Fitting an antibody to the helical face of an acyl carrier protein

A largely helical surface that mixes small hydrophobic side chains with charged ones poses a chemical problem: a binder must cover the nonpolar patches without stranding the charges between them. Here that surface belonged to an acyl carrier protein from an unclassified Kitasatospora, and the binder was an antibody Fv. All structures and outcomes below are computed predictions, untested by experiment.

Target: MATTTEHGPVVADIIGIFADILDADGEISPDSDFFESGGNSVLAGVLVAKLQKAFQAKVTIREVFAASTPAQLADVVVARAAAPR

Starting antibody: VH: QVQLVQSGAEVKKPGASVKVSCKASGYTSTEYYIHWVRQAPGQRLEWMGWIYTPYGKTRYSQKFQDRVTITRDTSTTTAYMELSSLRSEDTAVYYCALVLVGRDGERFDIWGQGTMVTVSS VL: DIVMTQSPDSLAVSLGERATINCKSSQSLDIGGIKLKETAWYQQKPGQPPNLLIYWVDKLASGVPDRFSGSGSGTDFTLTISSLQAEDVAVYYCHQDFLDLSTFGGGTKVEIK

Backbone model:
């Protein structure tokens, strides 16, 4: 039994961002690892900046290393919006 | 409110291993980082590594990477740091720290009370 | 690993006066012209774990008095205590987590003159 997910549109947006940064249109899935797909520390910095702009969320570079797929990063973005103070 | 409670003090002999636990309580999200930081008496803080608990991903300081292992058990919300091949210079207080990012992007650090590990012959 | 070098090692300041602590990183904490601002400052009193004061270079952590401030960019970062209070006697550490690794500075002991 599946619960409602609000990650689908966020995952899709992040897939697009990965594909743009990595020049990999059509090759990125929700489970594509940023670094295994050709990313590096410099491009991770670019990714952080694009995520901050796209989602108004202060995603750290450490979070990219820890949650390096579109599905995982979507979890970070959504969880931040839901985090208790 | 969130708390980190660490296991008790340990006395070890050179060559042994130590495993320190760090239990998080009062937090309902499973998405957090646990850092391990040590401090020898009178010395500076030294970062050892982190774990991102949902996926178990780790990174280690170059100094410790050959001897440290950080793990977690999500069912008990507990992180572990194991340091092997202990020497006298590993005598230190070992801290765990949890880094949270709040709804508006605010950062919060929660630190454990520290665990004294003494390595002596 | 990025080395964080603090100065001075110790600092004696009269009550109510300004204390300034500097921290220099061994490499720029910018990537491709993007300033990631992944530095922090911690306060530590004897027998206690560290306490976060400043994150992202200049953002004041919750509950921290506004006499604390941070600044800097590139390789040079500063913690300022505008008017030193008795409870500010502590050791202060700068910290970076620019990439996937993290390091602390050597610490600066602040005392009342």
């Amino acid at each position: 039994m599946a619960t409602t997910t609000e990650h689908g549109p966020v995952v899709a947006d992040i897939i697009g961002i990965f594909a743009d940064i990595l020049d990999a249109d059509g090759e990125i899935s929700p489970d594509s690892d940023f670094f295994e797909s050709g990313g590096n520390s410099v491009l991770a910095g670019v990714l952080v900046a694009k995520l901050q702009k796209a989602f108004q969320a202060k995603v750290t570079i450490r979070e990219v290393f820890a949650a390096s797929t579109p599905a995982q990063l979507a979890d970070v973005v959504v969880a931040r919006a839901a985090a208790p103070r | 409110q969130v708390q980190l409670v660490q296991s008790g003090a340990e006395v070890k002999k050179p060559g042994a291993s130590v495993k320190v636990s760090c239990k998080a309580s009062g937090y309902t999200s499973t998405e957090y980082y646990i850092h391990w930081v040590r401090q020898a008496p009178g010395q500076r803080l030294e970062w050892m590594g982190w774990i991102y608990t949902p996926y178990g991903k780790t990174r280690y300081s170059q100094k410790f990477q050959d001897r440290v292992t950080i793990t977690r058990d999500t069912s008990t919300t507990t992180a572990y740091m194991e340091l092997s091949s202990l020497r006298s210079e590993d005598t230190a207080v070992y801290y765990c720290a949890l880094v949270l990012v709040g709804r508006d992007g605010e950062r919060f650090d929660i630190w454990g009370q520290g665990t004294m590990v003494t390595v002596s012959s | 690993d990025i080395v964080m070098t603090q100065s001075p090692d110790s600092l004696a300041v009269s009550l109510g006066e300004r204390a300034t602590i500097n921290c220099k990183s061994s490499q720029s904490l910018d990537i491709g012209g993007i300033k990631l601002k992944e530095t922090a400052w911690y306060q530590q009193k004897p027998g206690q774990p560290p306490n976060l004061l400043i994150y992202w270079v200049d953002k004041l952590a919750s509950g921290v008095p506004d006499r604390f401030s941070g600044s800097g960019s590139g390789t040079d970062f500063t913690l300022t205590i505008s008017s030193l209070q008795a409870e500010d006697v502590a050791v202060y550490y700068c910290h970076q987590d620019f990439l996937d690794l993290s390091t602390f500075g050597g610490g600066t002991k602040v005392e009342i003159k």

Numbering runs sequentially along each chain, and residues without a heavy-chain or light-chain label belong to the target. Each round was compared with the reference, the best design up to that point.

Round 1 made heavy-chain R103P in CDR-H3, where the arginine lay against Ala81 and hydrogen-bonded to its backbone. The mutation was expected to hurt and was dropped. No reliable pose emerged, leaving the cause uncertain.

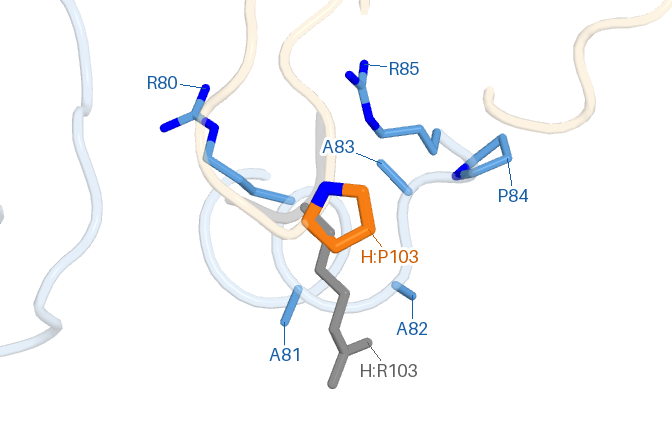
Heavy-chain R103P, overlaid on the reference pose near Arg80 to Arg85, with the old side chain gray, the new one orange and target residues blue. Each close-up shows one of several predicted models, with close polar atoms joined by dashes; the description keeps to bonds found in a majority of the models.

Round 2 tried heavy-chain D104G, replacing an aspartate with no lasting target contact. The modelled interaction became much stronger, and this variant became the reference. The glycine formed a backbone-to-backbone hydrogen bond with Arg80, perhaps because its flexibility let the loop settle closer. Elsewhere, heavy-chain Tyr33 gained a hydrogen bond to Glu63, while heavy-chain Lys57 let go of Phe65.

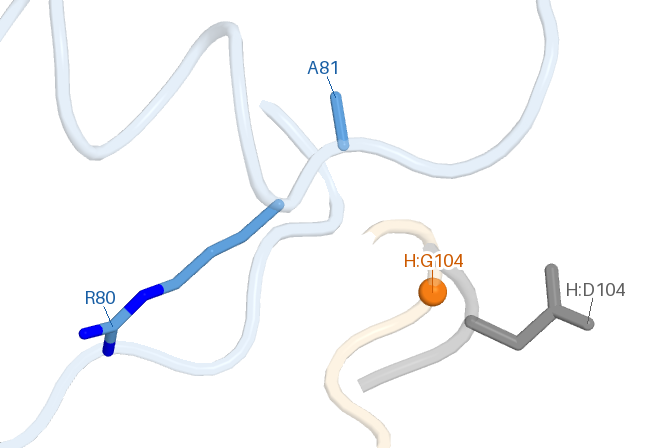
Heavy-chain D104G beside Arg80 and Ala81.

Round 3 combined heavy-chain Y33F, V101I, R103P and F108V. The tyrosine had covered Arg62, Glu63 and Ala66, the valine rested on Arg80, the arginine now only grazed residues 78 to 81, and the phenylalanine had no stable contact. The set was predicted to stabilize the complex and was carried forward. The new phenylalanine kept the tyrosine's packing without its hydrogen bond, and the isoleucine added a backbone hydrogen bond to Arg80. No single mutation could be credited, but the proline was evidently tolerable in this setting.

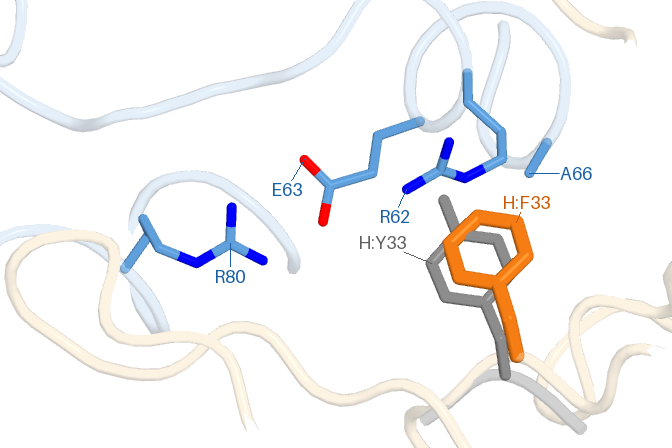
Heavy-chain Y33F with Arg62, Glu63, Ala66 and Arg80.

Round 4 introduced heavy-chain P103H with light-chain I34V, D97S and L99E. The proline had skimmed Ala79 and Arg80, the isoleucine covered Val46 and Ala49, the aspartate formed a salt bridge with Arg62, and the leucine met Ser41 and Ile61. The modelled interaction weakened sharply, so the reference stayed. The histidine, serine and glutamate all made hydrogen bonds, but these probably could not repay the lost salt bridge and hydrophobic packing.

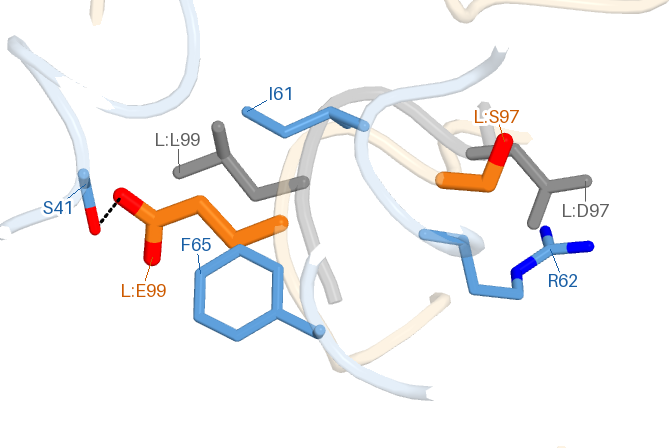
Light-chain L99E and D97S with Ser41, Ile61, Arg62 and Phe65.

Round 5 paired heavy-chain E31N and G102L, at positions that only brushed Ala79 and Arg80, respectively. Together they were expected to help, and both entered the reference. Their contacts stayed marginal, though heavy-chain His35 regained packing on Arg62. Removing a negative charge that had started out near Asp75 may have contributed.

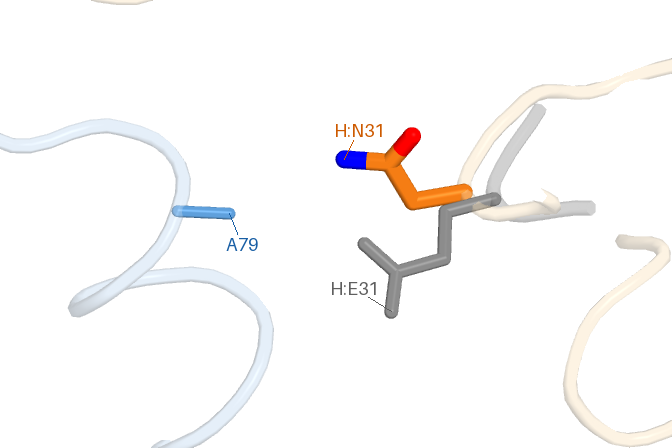
Heavy-chain E31N near Ala79.

Round 6 made heavy-chain Y52V, R59H and P103V with light-chain I31L. The tyrosine had rested on Ala66 and the isoleucine on Ser41 and Val42, while the arginine grazed Phe65 and the proline residues 79 to 81. This combination was predicted to destabilize the complex severely and was discarded. Without a dependable pose, the loss could not be traced to particular contacts.

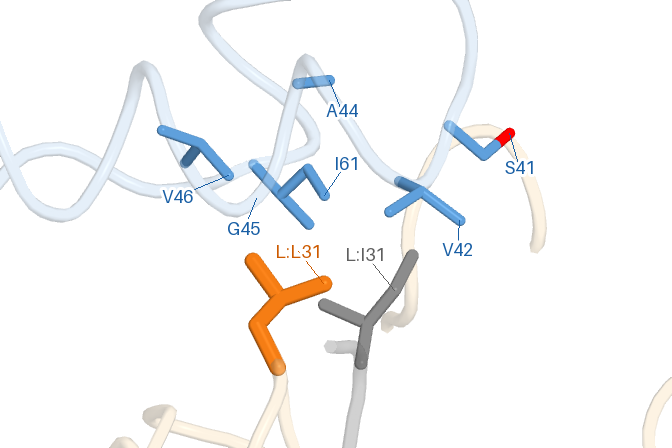
Light-chain I31L, overlaid on the reference pose near Ser41, Val42 and Ile61.

In round 7, heavy-chain L102F enlarged a residue that scarcely reached Arg80. The modelled interaction got weaker, and the leucine stayed. The ring made no closer contact, and heavy-chain Pro103 gained packing on Ala82, so the contacts did not explain the result.

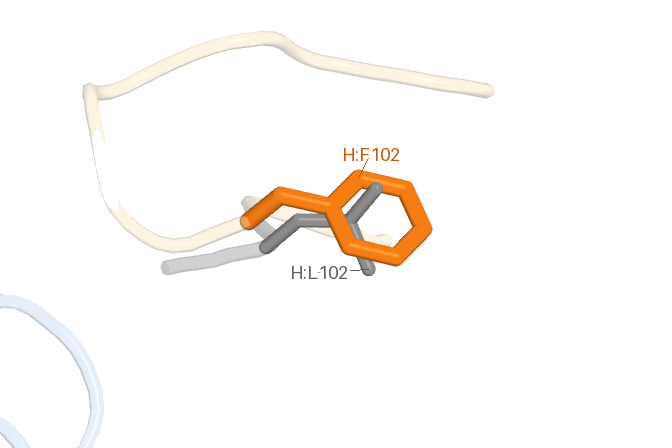
Heavy-chain L102F, with no target residue close enough to draw.

Round 8 joined heavy-chain F33I, at the ring spanning Arg62, Glu63 and Ala66, with light-chain D97E, at the salt bridge to Arg62. The pair was expected to hurt and was not kept. The isoleucine reached only Arg62, and the glutamate made a backbone hydrogen bond in place of the salt bridge. Either change in shape could have spoiled the fit.

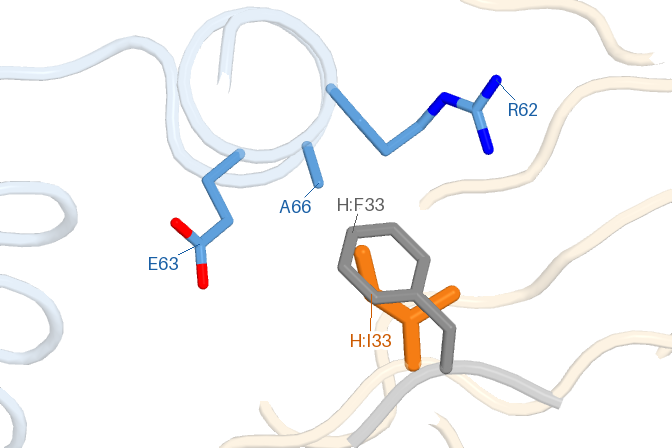
Heavy-chain F33I with Arg62, Glu63 and Ala66.

Round 9 tested heavy-chain I101V, which shortened a residue lying on Arg80, and light-chain D97Q, which neutralized the partner of Arg62. Predicted stability was essentially unchanged, and the reference was retained. The valine preserved both packing and backbone bonding, while the glutamine packed against Arg62 and hydrogen-bonded to it. A well-placed neutral partner could apparently stand in for the charge.

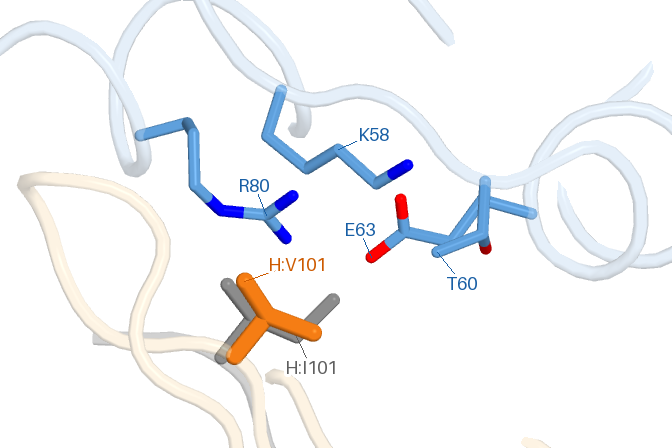
Heavy-chain I101V with Lys58, Thr60, Glu63 and Arg80.

Round 10 made heavy-chain Y52E alone, replacing the ring on Ala66. It was predicted to destabilize the complex greatly and was rejected. The antibody adopted a different pose, with the glutamate against Thr60. A carboxylate was probably a poor substitute for an aromatic surface over alanine's methyl group.

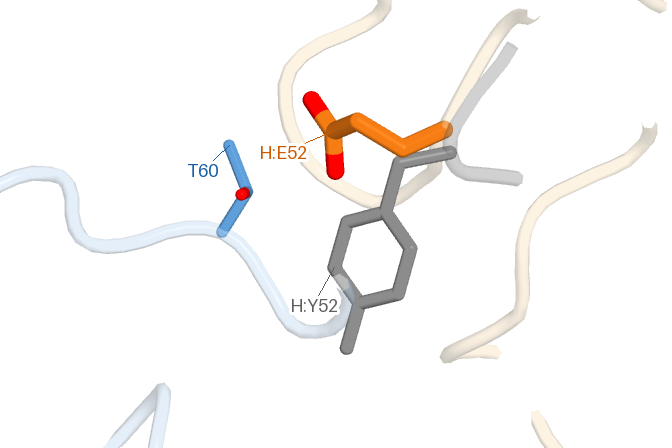
Heavy-chain Y52E near Thr60, with the earlier binder overlaid on the new pose.

Round 11 restored the starting residues through heavy-chain L102G, P103R and G104D, and added light-chain K37N. The leucine and proline had only marginal contacts, the glycine bonded to Arg80's backbone, and the lysine had no steady partner. The modelled interaction was about as strong as before, so the reference stood. The arginine now made a backbone hydrogen bond with Pro84, and the aspartate a salt bridge with Arg85. This alternative grip may have offset the lost bond to Arg80.

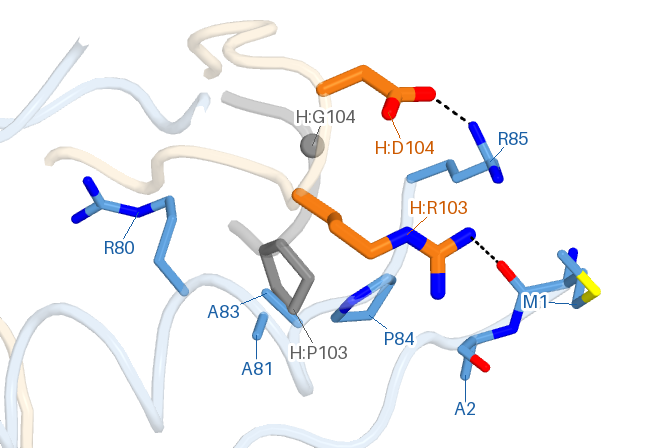
Heavy-chain P103R and G104D with Arg80, Ala81, Pro84 and Arg85.

Round 12 brought heavy-chain F33L, L102N and G104K together with light-chain D100S. The phenylalanine had spanned Arg62, Glu63 and Ala66, the leucine grazed Arg80, the glycine bonded to its backbone, and the aspartate lay on Phe65. The set was expected to hurt badly and was dropped. The serine still met Phe65, but the new leucine reached only Arg62, and both the glycine's and heavy-chain Ile101's hydrogen bonds to Arg80 vanished. Loosening both regions likely explained the loss.

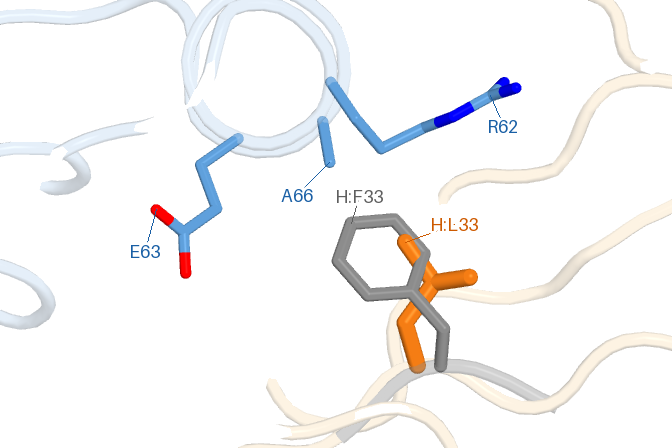
Heavy-chain F33L with Arg62, Glu63 and Ala66.

Round 13 coupled heavy-chain P103D, at the fringe of residues 79 to 81, with light-chain E38Q, whose glutamate formed a salt bridge with Lys58. A weaker modelled interaction left the reference in place. The new residues packed on Ala83 and Ile61, respectively. The salt bridges to Lys58 and Arg62 and heavy-chain Ile101's bond to Arg80 all disappeared, suggesting a wider disturbance.

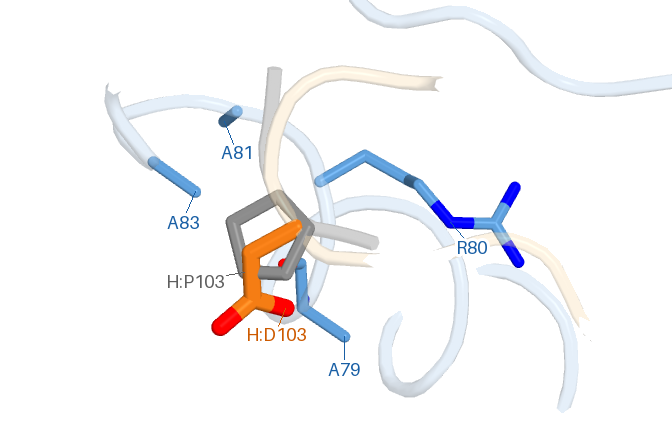
Heavy-chain P103D with Ala79, Arg80, Ala81 and Ala83.

Round 14 made heavy-chain Y52F over Ala66 and light-chain D100P over Phe65. These were predicted to destabilize the complex and were set aside. Both contacts survived, and the new ring also reached Val76, but light-chain Leu99 lost Ser41 and Ile61. The proline may have reshaped CDR-L3, although its effect was not isolated.

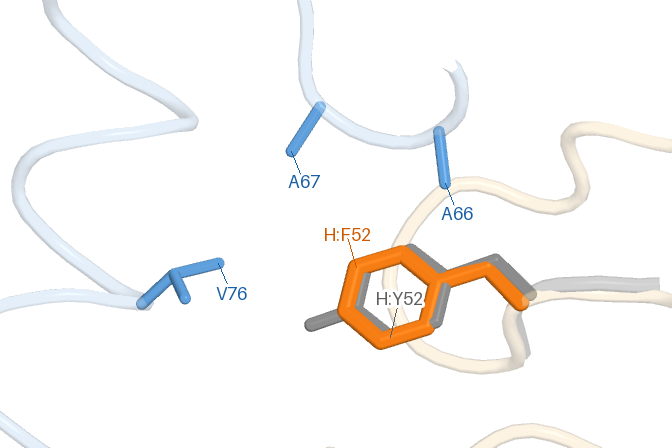
Heavy-chain Y52F with Ala66, Ala67 and Val76.

In round 15, heavy-chain G105K replaced a glycine just within reach of Lys58, and light-chain I31S replaced the isoleucine on Ser41 and Val42. The modelled interaction weakened, and neither was kept. The lysine lay against Ala57 and Lys58, while the serine hydrogen-bonded to Ser41's backbone but left Val42. Lost hydrophobic cover and neighbouring positive charges were both plausible costs.

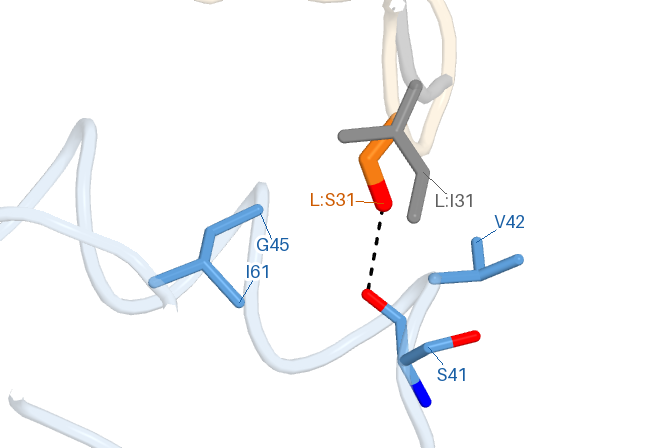
Light-chain I31S with Ser41, Val42, Gly45 and Ile61.

Round 16 tried light-chain L36S, removing a leucine that rested on Ile61. It was expected to make little difference, and the reference remained. The serine found no lasting partner, so that leucine contact was probably dispensable.

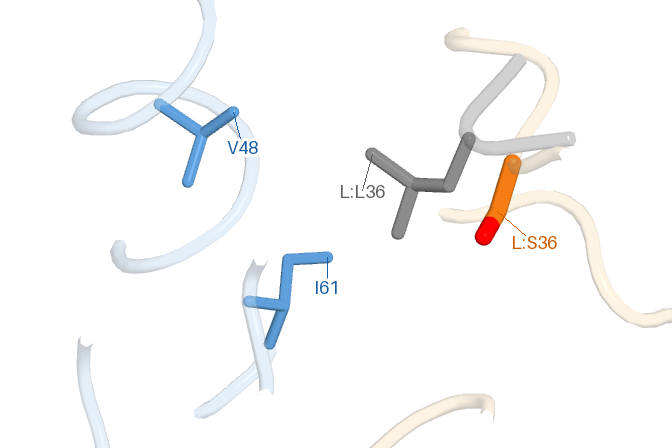
Light-chain L36S near Val48 and Ile61.

Round 17 combined heavy-chain F33I and L102D with light-chain L99E and S102R. The phenylalanine had covered Arg62, Glu63 and Ala66, and the light-chain leucine Ser41, Ile61 and Phe65. The heavy-chain leucine grazed Arg80, and the serine Arg62. The modelled interaction became far weaker, and the variant was discarded. No trustworthy pose was found, though losing nonpolar packing while adding charges was a plausible cause.

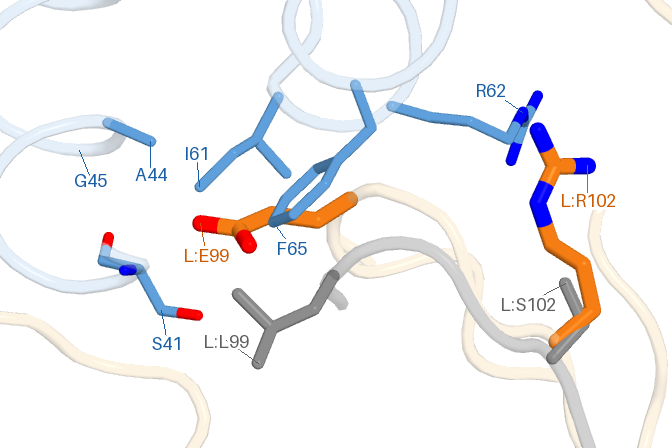
Light-chain L99E and S102R, overlaid on the reference pose near Ser41, Ile61, Arg62 and Phe65.

The best design overall was the round 5 reference, carrying heavy-chain E31N, Y33F, V101I, G102L, R103P, D104G and F108V. Its interface was modelled with confidence, and it was predicted to bind much more strongly than the starting antibody.

Final antibody: VH: QVQLVQSGAEVKKPGASVKVSCKASGYTSTNYFIHWVRQAPGQRLEWMGWIYTPYGKTRYSQKFQDRVTITRDTSTTTAYMELSSLRSEDTAVYYCALVLILPGGERVDIWGQGTMVTVSS VL: DIVMTQSPDSLAVSLGERATINCKSSQSLDIGGIKLKETAWYQQKPGQPPNLLIYWVDKLASGVPDRFSGSGSGTDFTLTISSLQAEDVAVYYCHQDFLDLSTFGGGTKVEIK

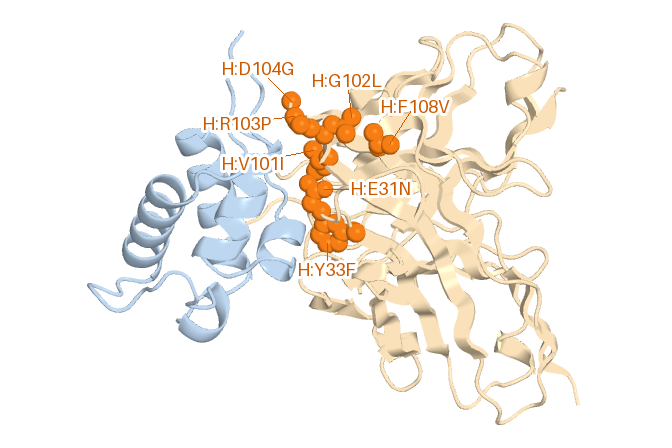
The final complex, with the target pale blue, the antibody pale orange and mutated side chains as orange spheres.

For this target, the predictions favored aromatic rings at heavy-chain positions 33 and 52, covering Arg62, Glu63 and Ala66. They favored backbone hydrogen bonds to Arg80 from heavy-chain Gly104 and an isoleucine or valine at heavy-chain 101, although a loop reaching Arg85 did comparably well. Hydrophobic light-chain residues at 31, 34 and 99 suited Val42, Val46, Ile61 and Phe65, while light-chain Leu36 was expendable. Arg62 was served by aspartate or glutamine at light-chain 97, and Lys58 by light-chain Glu38. The changes to avoid were glutamate at heavy-chain 52, phenylalanine at heavy-chain 102 and, judging only from combined mutations, aliphatic residues at heavy-chain 33 or polar replacements at light-chain 31 and 99.